# Shaping a minibinder against a SnoaL-like domain

The starting design is a 71-residue minibinder that lays a helix and neighbouring strands against a SnoaL-like domain-containing protein from Marasmiaceae.

Target sequence: MSSLTDWAQSNLDKLFEHSGEPEDQFQTQFTTTFSPDAQILLNHQSVSLDEYKKRISETLATASSKVEWKDVLEDTEAGIVAGFLVITRTMKFRIRAAPAQNYTYITLSAKIEESDGQRHIVSLVHTSTSKAAPVHIQGIPGGES

Starting binder: SNYDKYDAWVEEDKETGKKRLKVRDKKTGKIFSVVLDVDKNMSDTEIWNALEKALYEVIKMIKAEEEAEAQ

Backbone model:
Amino acid sequence: MSSLTDWAQSNLDKLFEHSGEPEDQFQTQFTTTFSPDAQILLNHQSVSLDEYKKRISETLATASSKVEWKDVLEDTEAGIVAGFLVITRTMKFRIRAAPAQNYTYITLSAKIEESDGQRHIVSLVHTSTSKAAPVHIQGIPGGES
Amino acid sequence: SNYDKYDAWVEEDKETGKKRLKVRDKKTGKIFSVVLDVDKNMSDTEIWNALEKALYEVIKMIKAEEEAEAQ
Repeated sequence: MSSLTDWAQSNLDKLFEHSGEPEDQFQTQFTTTFSPDAQILLNHQSVSLDEYKKRISETLATASSKVEWKDVLEDTEAGIVAGFLVITRTMKFRIRAAPAQNYTYITLSAKIEESDGQRHIVSLVHTSTSKAAPVHIQGIPGGES
Repeated sequence: SNYDKYDAWVEEDKETGKKRLKVRDKKTGKIFSVVLDVDKNMSDTEIWNALEKALYEVIKMIKAEEEAEAQ
């Protein structure tokens, strides 16, 4: 059995870097990763698992993503993996005068439990912020402030 | 990806003053259009987020059209 860290990184990478197609593979990966009762705090707000899935799905549909883990910590006894990630997102459509890339900075903490020999995230704290490159949309002044 | 066959841009609806995201199928000329909720006071990150949401709606329209054409 892989370490909690290896398991968490592998499964979260598959979710965050999924191409959005085939959608059935994303759904399967999501249900493999999360307990159906998982509790999610997104930027300190409680969200349903379905809402969290929709938010990931929306970003995967519109942009390709590459995940880089900047640091990771494990509390093996507590079943916790925590990390700092940067996701580089590139818009799938070329939109004239729009930002081509976005950087999403994530701190997360996942509590992992085992049920019937399978690991799942039962609790996730996910805090993130994003920064995009400057953009010039026709009729909107450049975004430098 | 499958989206190479599309062009995308933003234009202003002169009657309403609202921005719209437009996506054209290069082969058929069909245009998908949605309201784009942006203004001059938004940061680049806010503009990215608005574009992401609008583009997601366009992708749903494209997929619905593809399913109809497969019938």

The binder's helix runs from the target's Ala132–Val135 loop to the target helix bearing Glu58 and Thr62, while its strands meet target Phe93 and Ile95. All structures and outcomes here are computed, with each verdict resting on a predicted interface's score rather than an experiment. Each round mutates the binder and is compared with the running best, initially this design.

## The rim and the binder's helix

What does Lys19Trp do, at a strand position that only grazes target Gln138? It is predicted to be harmless but no help, and is not kept. The tryptophan finds no lasting partner, so its large ring probably adds nothing to the interface.

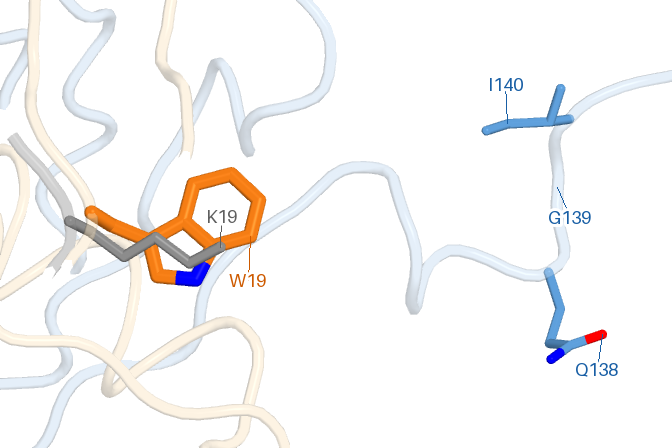
Lys19Trp near target Gln138, Gly139 and Ile140, with the old side chain gray, the new one orange and target residues blue. Each close-up shows one of several predicted models, with close polar atoms joined by dashes; the text counts only contacts that most of the models share.

How do Lys40Asp and Ile47Leu fare, when loop residue Lys40 has no stable target contact and helical Ile47 rests on target Val135 and Ile137? The modelled interface improves, and this becomes the running best. Asp40 stays out of contact, while Leu47 and binder Asp44 both settle against target Pro99. Leucine's branching may suit the proline ring, though neither mutation is tested alone.

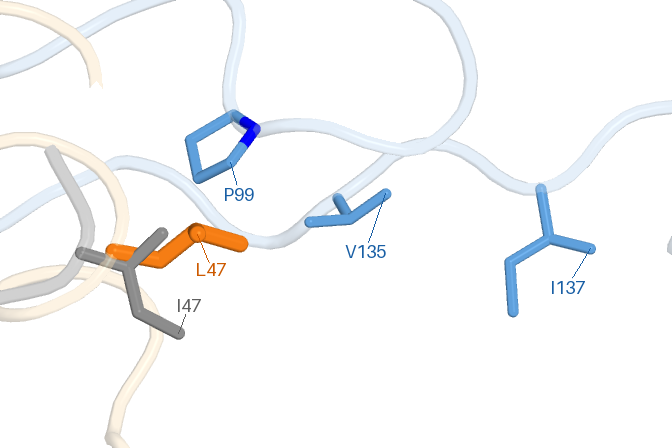
Ile47Leu with target Pro99, Val135 and Ile137.

What follows from Tyr56Asn, which removes a ring lying against target Glu58 and Ala61? The design is a better predicted binder, and Asn56 is carried forward. It still touches Glu58 and now hydrogen-bonds to that residue's backbone, while binder Glu52 reaches target Thr59. A compact amide seems to suit this polar spot better than a ring.

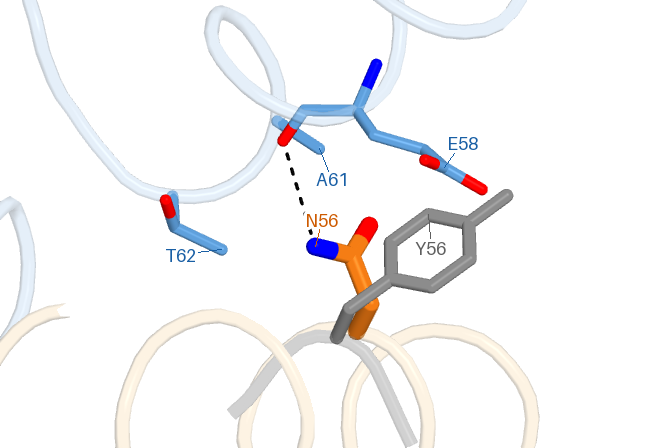
Tyr56Asn with target Glu58, Ala61 and Thr62.

Leu55 nestles against target Thr62, Met91 and Phe93, while binder Val58 has no regular partner, so what do Leu55Ala and Val58Ile do? The pair is inferior by the score. Ala55 retains only Phe93, which Ile58 also reaches, and binder Leu47 leaves target Pro99. The added contact may not repay the lost hydrophobic bulk.

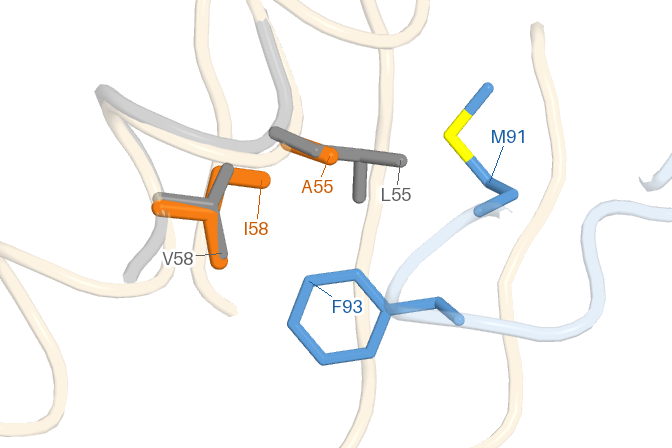
Leu55Ala and Val58Ile with target Met91 and Phe93, the old binder overlaid on the new pose.

What comes of Glu52Asp with Ile59Thr, where Glu52 touches target Thr59 and Ile59 covers target Ala61 and Phe93? The modelled interface deteriorates sharply. Asp52 hydrogen-bonds to target Thr62, but the binder's new threonine only skims Thr62 and Phe93, and binder Asn56 loses its backbone bond. A small polar residue is probably a poor cover for Phe93, though either mutation could contribute.

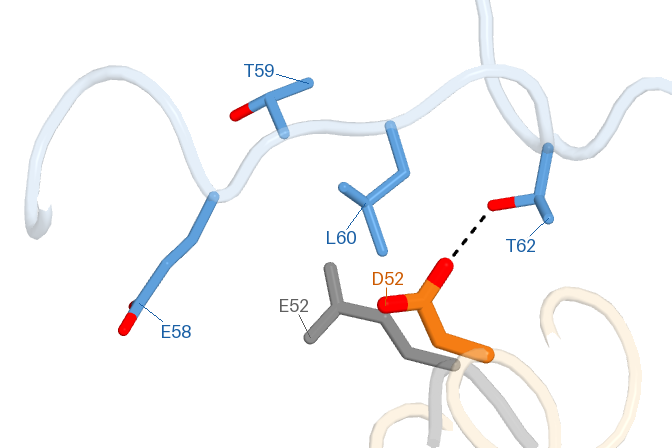
Glu52Asp with target Glu58, Thr59, Leu60 and Thr62.

How does Leu51Ala fare, trimming a helix side chain that leans on target Ile95? It is predicted to be very harmful. Ala51 hardly reaches target Met91, Ile95 or Ala98, and although binder Leu21 and Leu55 now touch Ile95, they do not compensate. This single mutation suggests that Leu51 fills an important hydrophobic space.

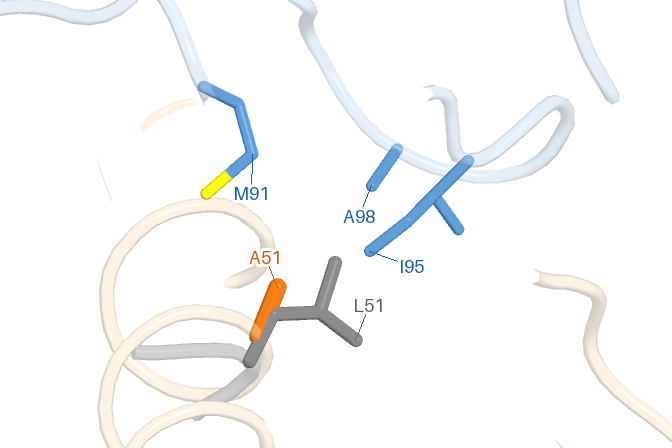
Leu51Ala with target Met91, Ile95 and Ala98.

What about Asn56Ser, replacing the amide that bonds to the backbone of target Glu58? The result is a poorer predicted binder. Ser56 merely brushes target Thr62, and binder Glu52 loses target Thr59. Serine can donate a hydrogen bond but is probably too short to make this one.

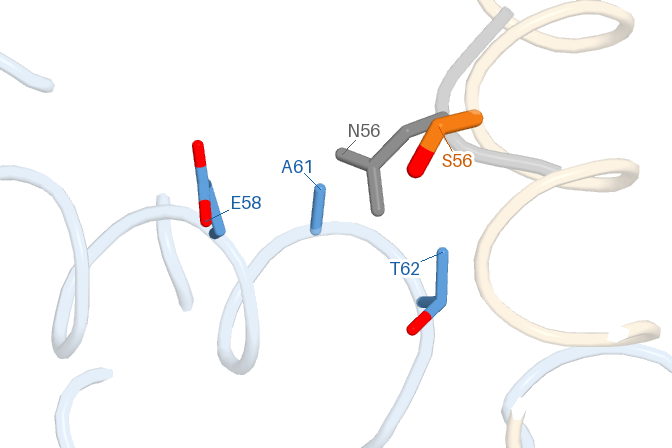
Asn56Ser with target Glu58, Ala61 and Thr62.

## Around the target's Pro99 and Phe93

Thr16 sits in a loop clear of the target, and Asp44 touches target Pro99, so what do Thr16Asp and Asp44Ser bring? The score is essentially unchanged, and the running best stays. Asp16 finds no partner, while Ser44 meets target Ala132 and hydrogen-bonds to the backbone of Val135. One set of edge contacts seems to stand in for another.

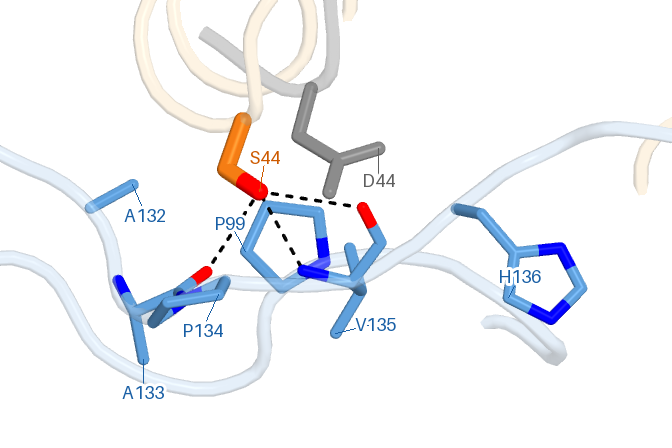
Asp44Ser with target Pro99 and the loop from Ala132 to His136.

What happens with Asp44Glu, Leu47Met and Asn56Asp, which replace two partners of target Pro99 and the residue bonded to target Glu58? The trio is far inferior by the score. Glu44 moves to target Pro134 and Val135, Met47 keeps Pro99, and Asp56 lies against target Leu60. Aspartate cannot donate the amide's hydrogen bond and may be repelled by Glu58, but the three effects cannot be separated.

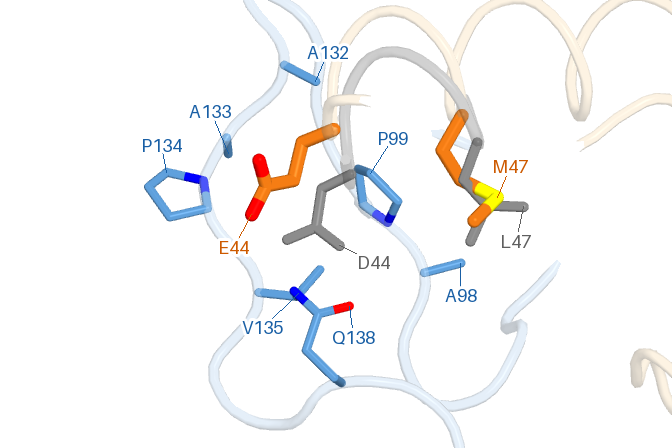
Asp44Glu and Leu47Met with target Ala98, Pro99, Pro134 and Val135.

How do Glu52Trp and Leu55Glu fare, given that Glu52 meets target Thr59 and Leu55 meets target Thr62, Met91 and Phe93? They are predicted to be strongly harmful. The pose shifts, with Trp52 on Thr62 and Met91, and Glu55 bonding to the backbone of target Lys92 and Phe93. Binder Thr45 and Leu47 lose their holds on target Ala132 and Pro99. Added bulk and a charge in a greasy patch plausibly displace the helix.

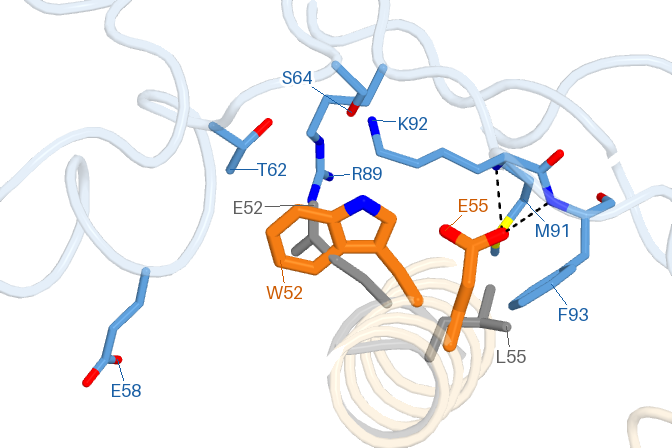
Leu55Glu and Glu52Trp with target Thr62, Met91, Lys92 and Phe93, the old binder overlaid on the new pose.

What results from Ala8Leu, Val10Ala and Thr45Ala? On the strand, Ala8 fits against target Phe93 and Ile95 and Val10 grazes Ile95, while helical Thr45 bonds to the backbone of target Ala132. The design is a much poorer predicted binder. The model cannot place it reliably, so new contacts are unknown. Crowding at position 8 and the loss of Thr45's hydroxyl are both possible causes.

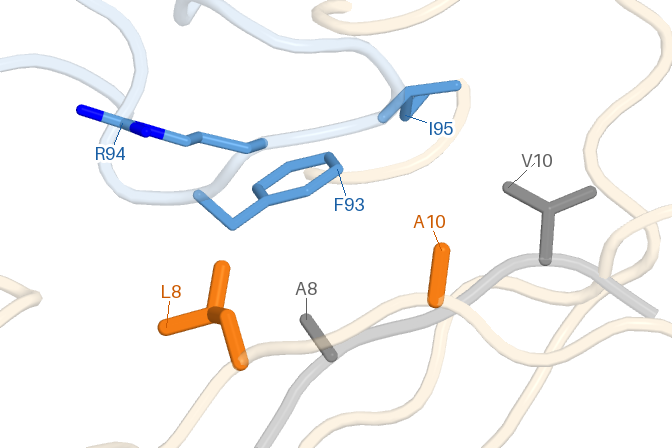
Ala8Leu and Val10Ala with target Phe93, Arg94 and Ile95.

## Along the target's helix

With Leu51 on target Ile95 and Glu52 on target Thr59, what do Leu51Met and Glu52Lys do? The modelled interface deteriorates badly. Met51 touches Ile95 and target Ala98, and Lys52 forms a salt bridge with target Glu58, but binder Asn56 no longer packs against Glu58 and binder Trp48 loses target Ala63. The new charge pair may come at the expense of the surrounding fit.

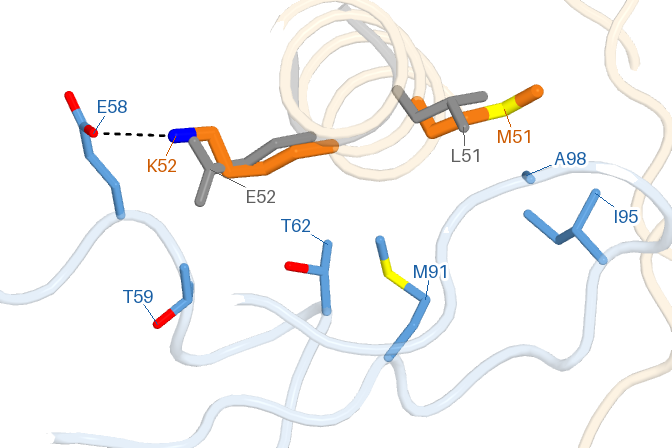
Glu52Lys and Leu51Met with target Glu58, Thr59, Ile95 and Ala98.

What if Glu52Asp comes with Ile59Leu, again replacing the partners of target Thr59 and of target Ala61 and Phe93? This pair is inferior by the score. Asp52 bonds to target Thr62 and Leu59 preserves both of isoleucine's contacts, but binder Leu51 loses target Ile95. The setback is smaller than with threonine at binder position 59, suggesting that this site prefers a hydrophobic side chain.

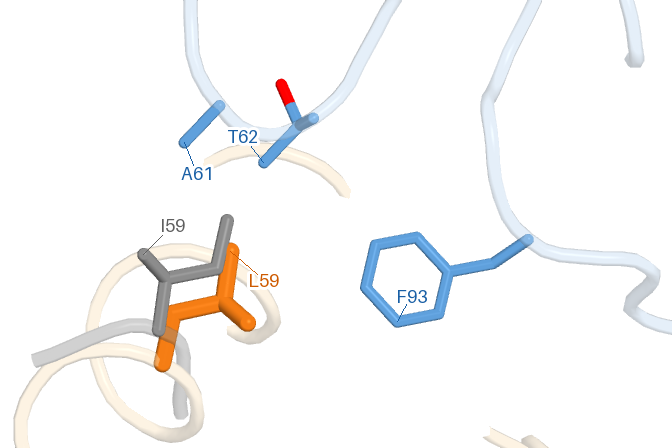
Ile59Leu with target Ala61, Thr62 and Phe93.

How do Asn2Ala and Ile59Tyr turn out, when loop residue Asn2 touches target Lys92 and Phe93, and Ile59 touches target Ala61 and Phe93? They are predicted to do considerable harm. Ala2 falls out of contact, Tyr59 keeps only Ala61, and binder Asn56 loses its hydrogen bond. Both positions release Phe93, which may explain the cost.

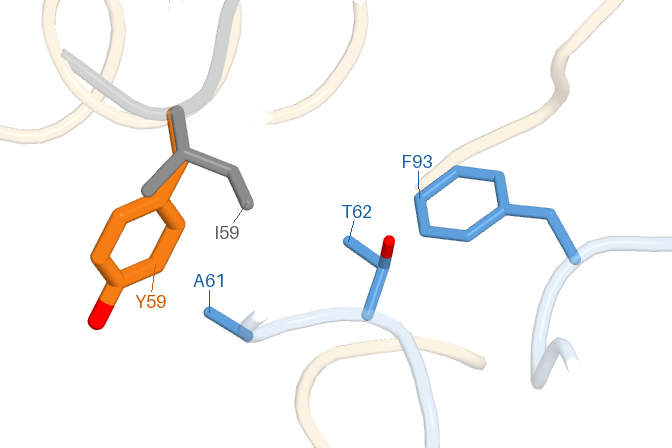
Ile59Tyr with target Ala61, Thr62 and Phe93.

What does Asn56Trp do in place of the amide bonded to target Glu58? It yields a poorer predicted binder. Trp56 lies against target Glu58 and Ala61, as tyrosine did, without the backbone bond, and binder Glu52 loses target Thr59. Asparagine's lead over serine and both rings likely reflects a well-placed donor more than size alone.

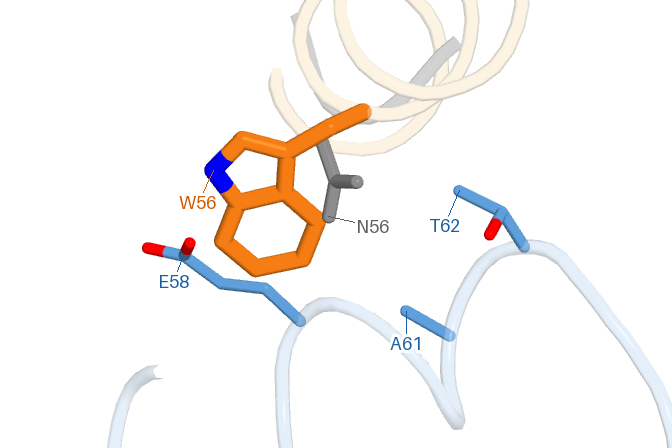
Asn56Trp with target Glu58, Ala61 and Thr62.

## The binder's loops and the start of its helix

What do Lys5Glu, Val38Ile and Asn41Asp do, at three loop positions without a lasting target contact? Together they are predicted to be helpful, and all enter the running best. None of the new side chains engages the target, and binder Ala8 loses target Phe93, so contacts do not explain the gain. Added negative charge or altered loop shape might contribute.

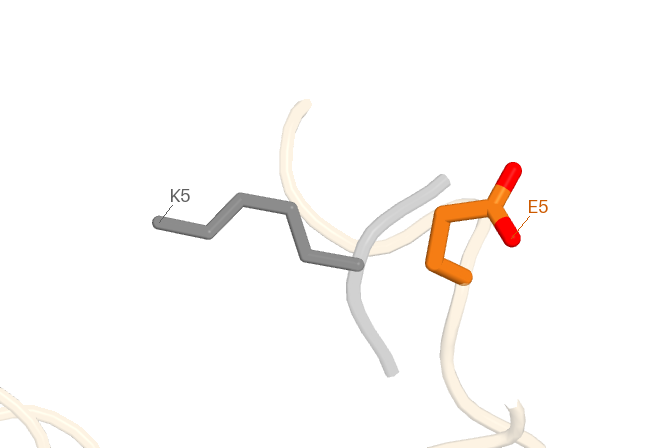
Lys5Glu, with no target residue near enough to draw.

Lys19 now has no stable partner and Asp44 rests on target Pro99, so how do Lys19Trp and Asp44Ala fare? The modelled interface deteriorates. Trp19 reaches target Ile140 and Pro141, Ala44 moves to target Ala132, and binder Trp48 trades target Ala100 for Thr90. Since Lys19Trp was harmless earlier, losing a polar group at 44 is suspect, though the background has changed.

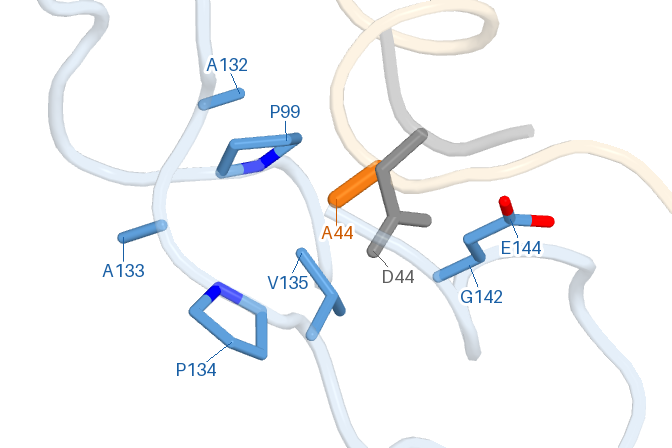
Asp44Ala with target Pro99, Ala132, Ala133, Pro134 and Val135.

What follows from Tyr3Asp, Asp4Leu and Trp48Leu? Tyr3 lies on target Lys92 and Phe93, Asp4 skims target Arg94, and Trp48 sits among target Ala63, Arg89, Met91 and Pro99 through Asn102. The design is far inferior by the score, and no trustworthy pose emerges. Leucine probably cannot fill tryptophan's broad pocket, but Tyr3's ring disappears too, so the cause is not isolated.

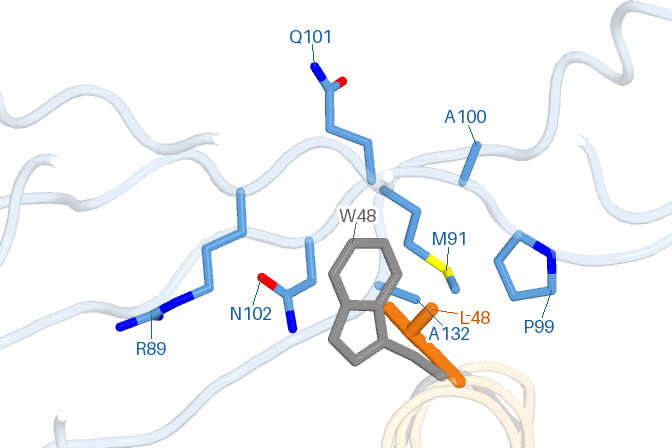
Trp48Leu with target Arg89, Met91, Pro99, Ala100, Gln101 and Asn102.

## What the target favors

The overall best carries Lys5Glu, Val38Ile, Lys40Asp, Asn41Asp, Ile47Leu and Tyr56Asn. It is a far better predicted binder than the start, with a confidently modelled interface.

Final binder: SNYDEYDAWVEEDKETGKKRLKVRDKKTGKIFSVVLDIDDDMSDTELWNALEKALNEVIKMIKAEEEAEAQ

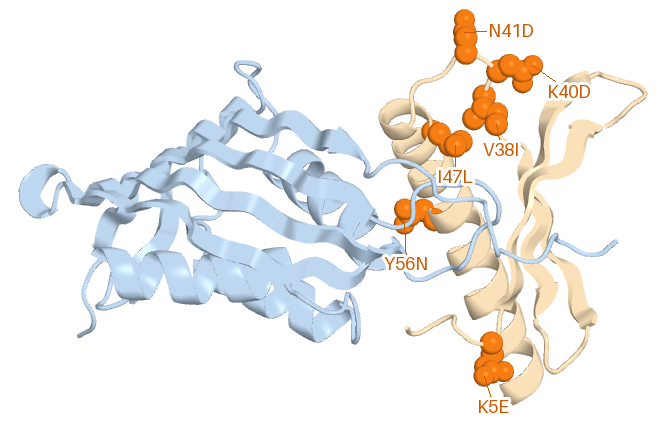
The final complex, with the target pale blue, the binder pale orange and side chains that differ from the start as orange spheres.

The predictions favor a hydrophobic helix face on the binder: Leu47 on target Pro99, Trp48 in the pocket beside target Arg89, Leu51 on target Ile95, and Leu55 and Ile59 on target Phe93, which binder Tyr3 also covers. Polar residues flank this face, with binder Asn56 bonding to the backbone of target Glu58, Thr45 to that of target Ala132, and Glu52 touching target Thr59. Binder position 44 appears to accept aspartate or serine, and small Ala8 lies close enough to bond to the target's backbone.

Single mutations support Leu51 and Asn56 most directly, while the other preferences rest on combined changes and modelled contacts. The predictions argue against shrinking or charging the hydrophobic face, putting rings at binder positions 56 or 59, and gaining a salt bridge or rim contact at the expense of the central packing.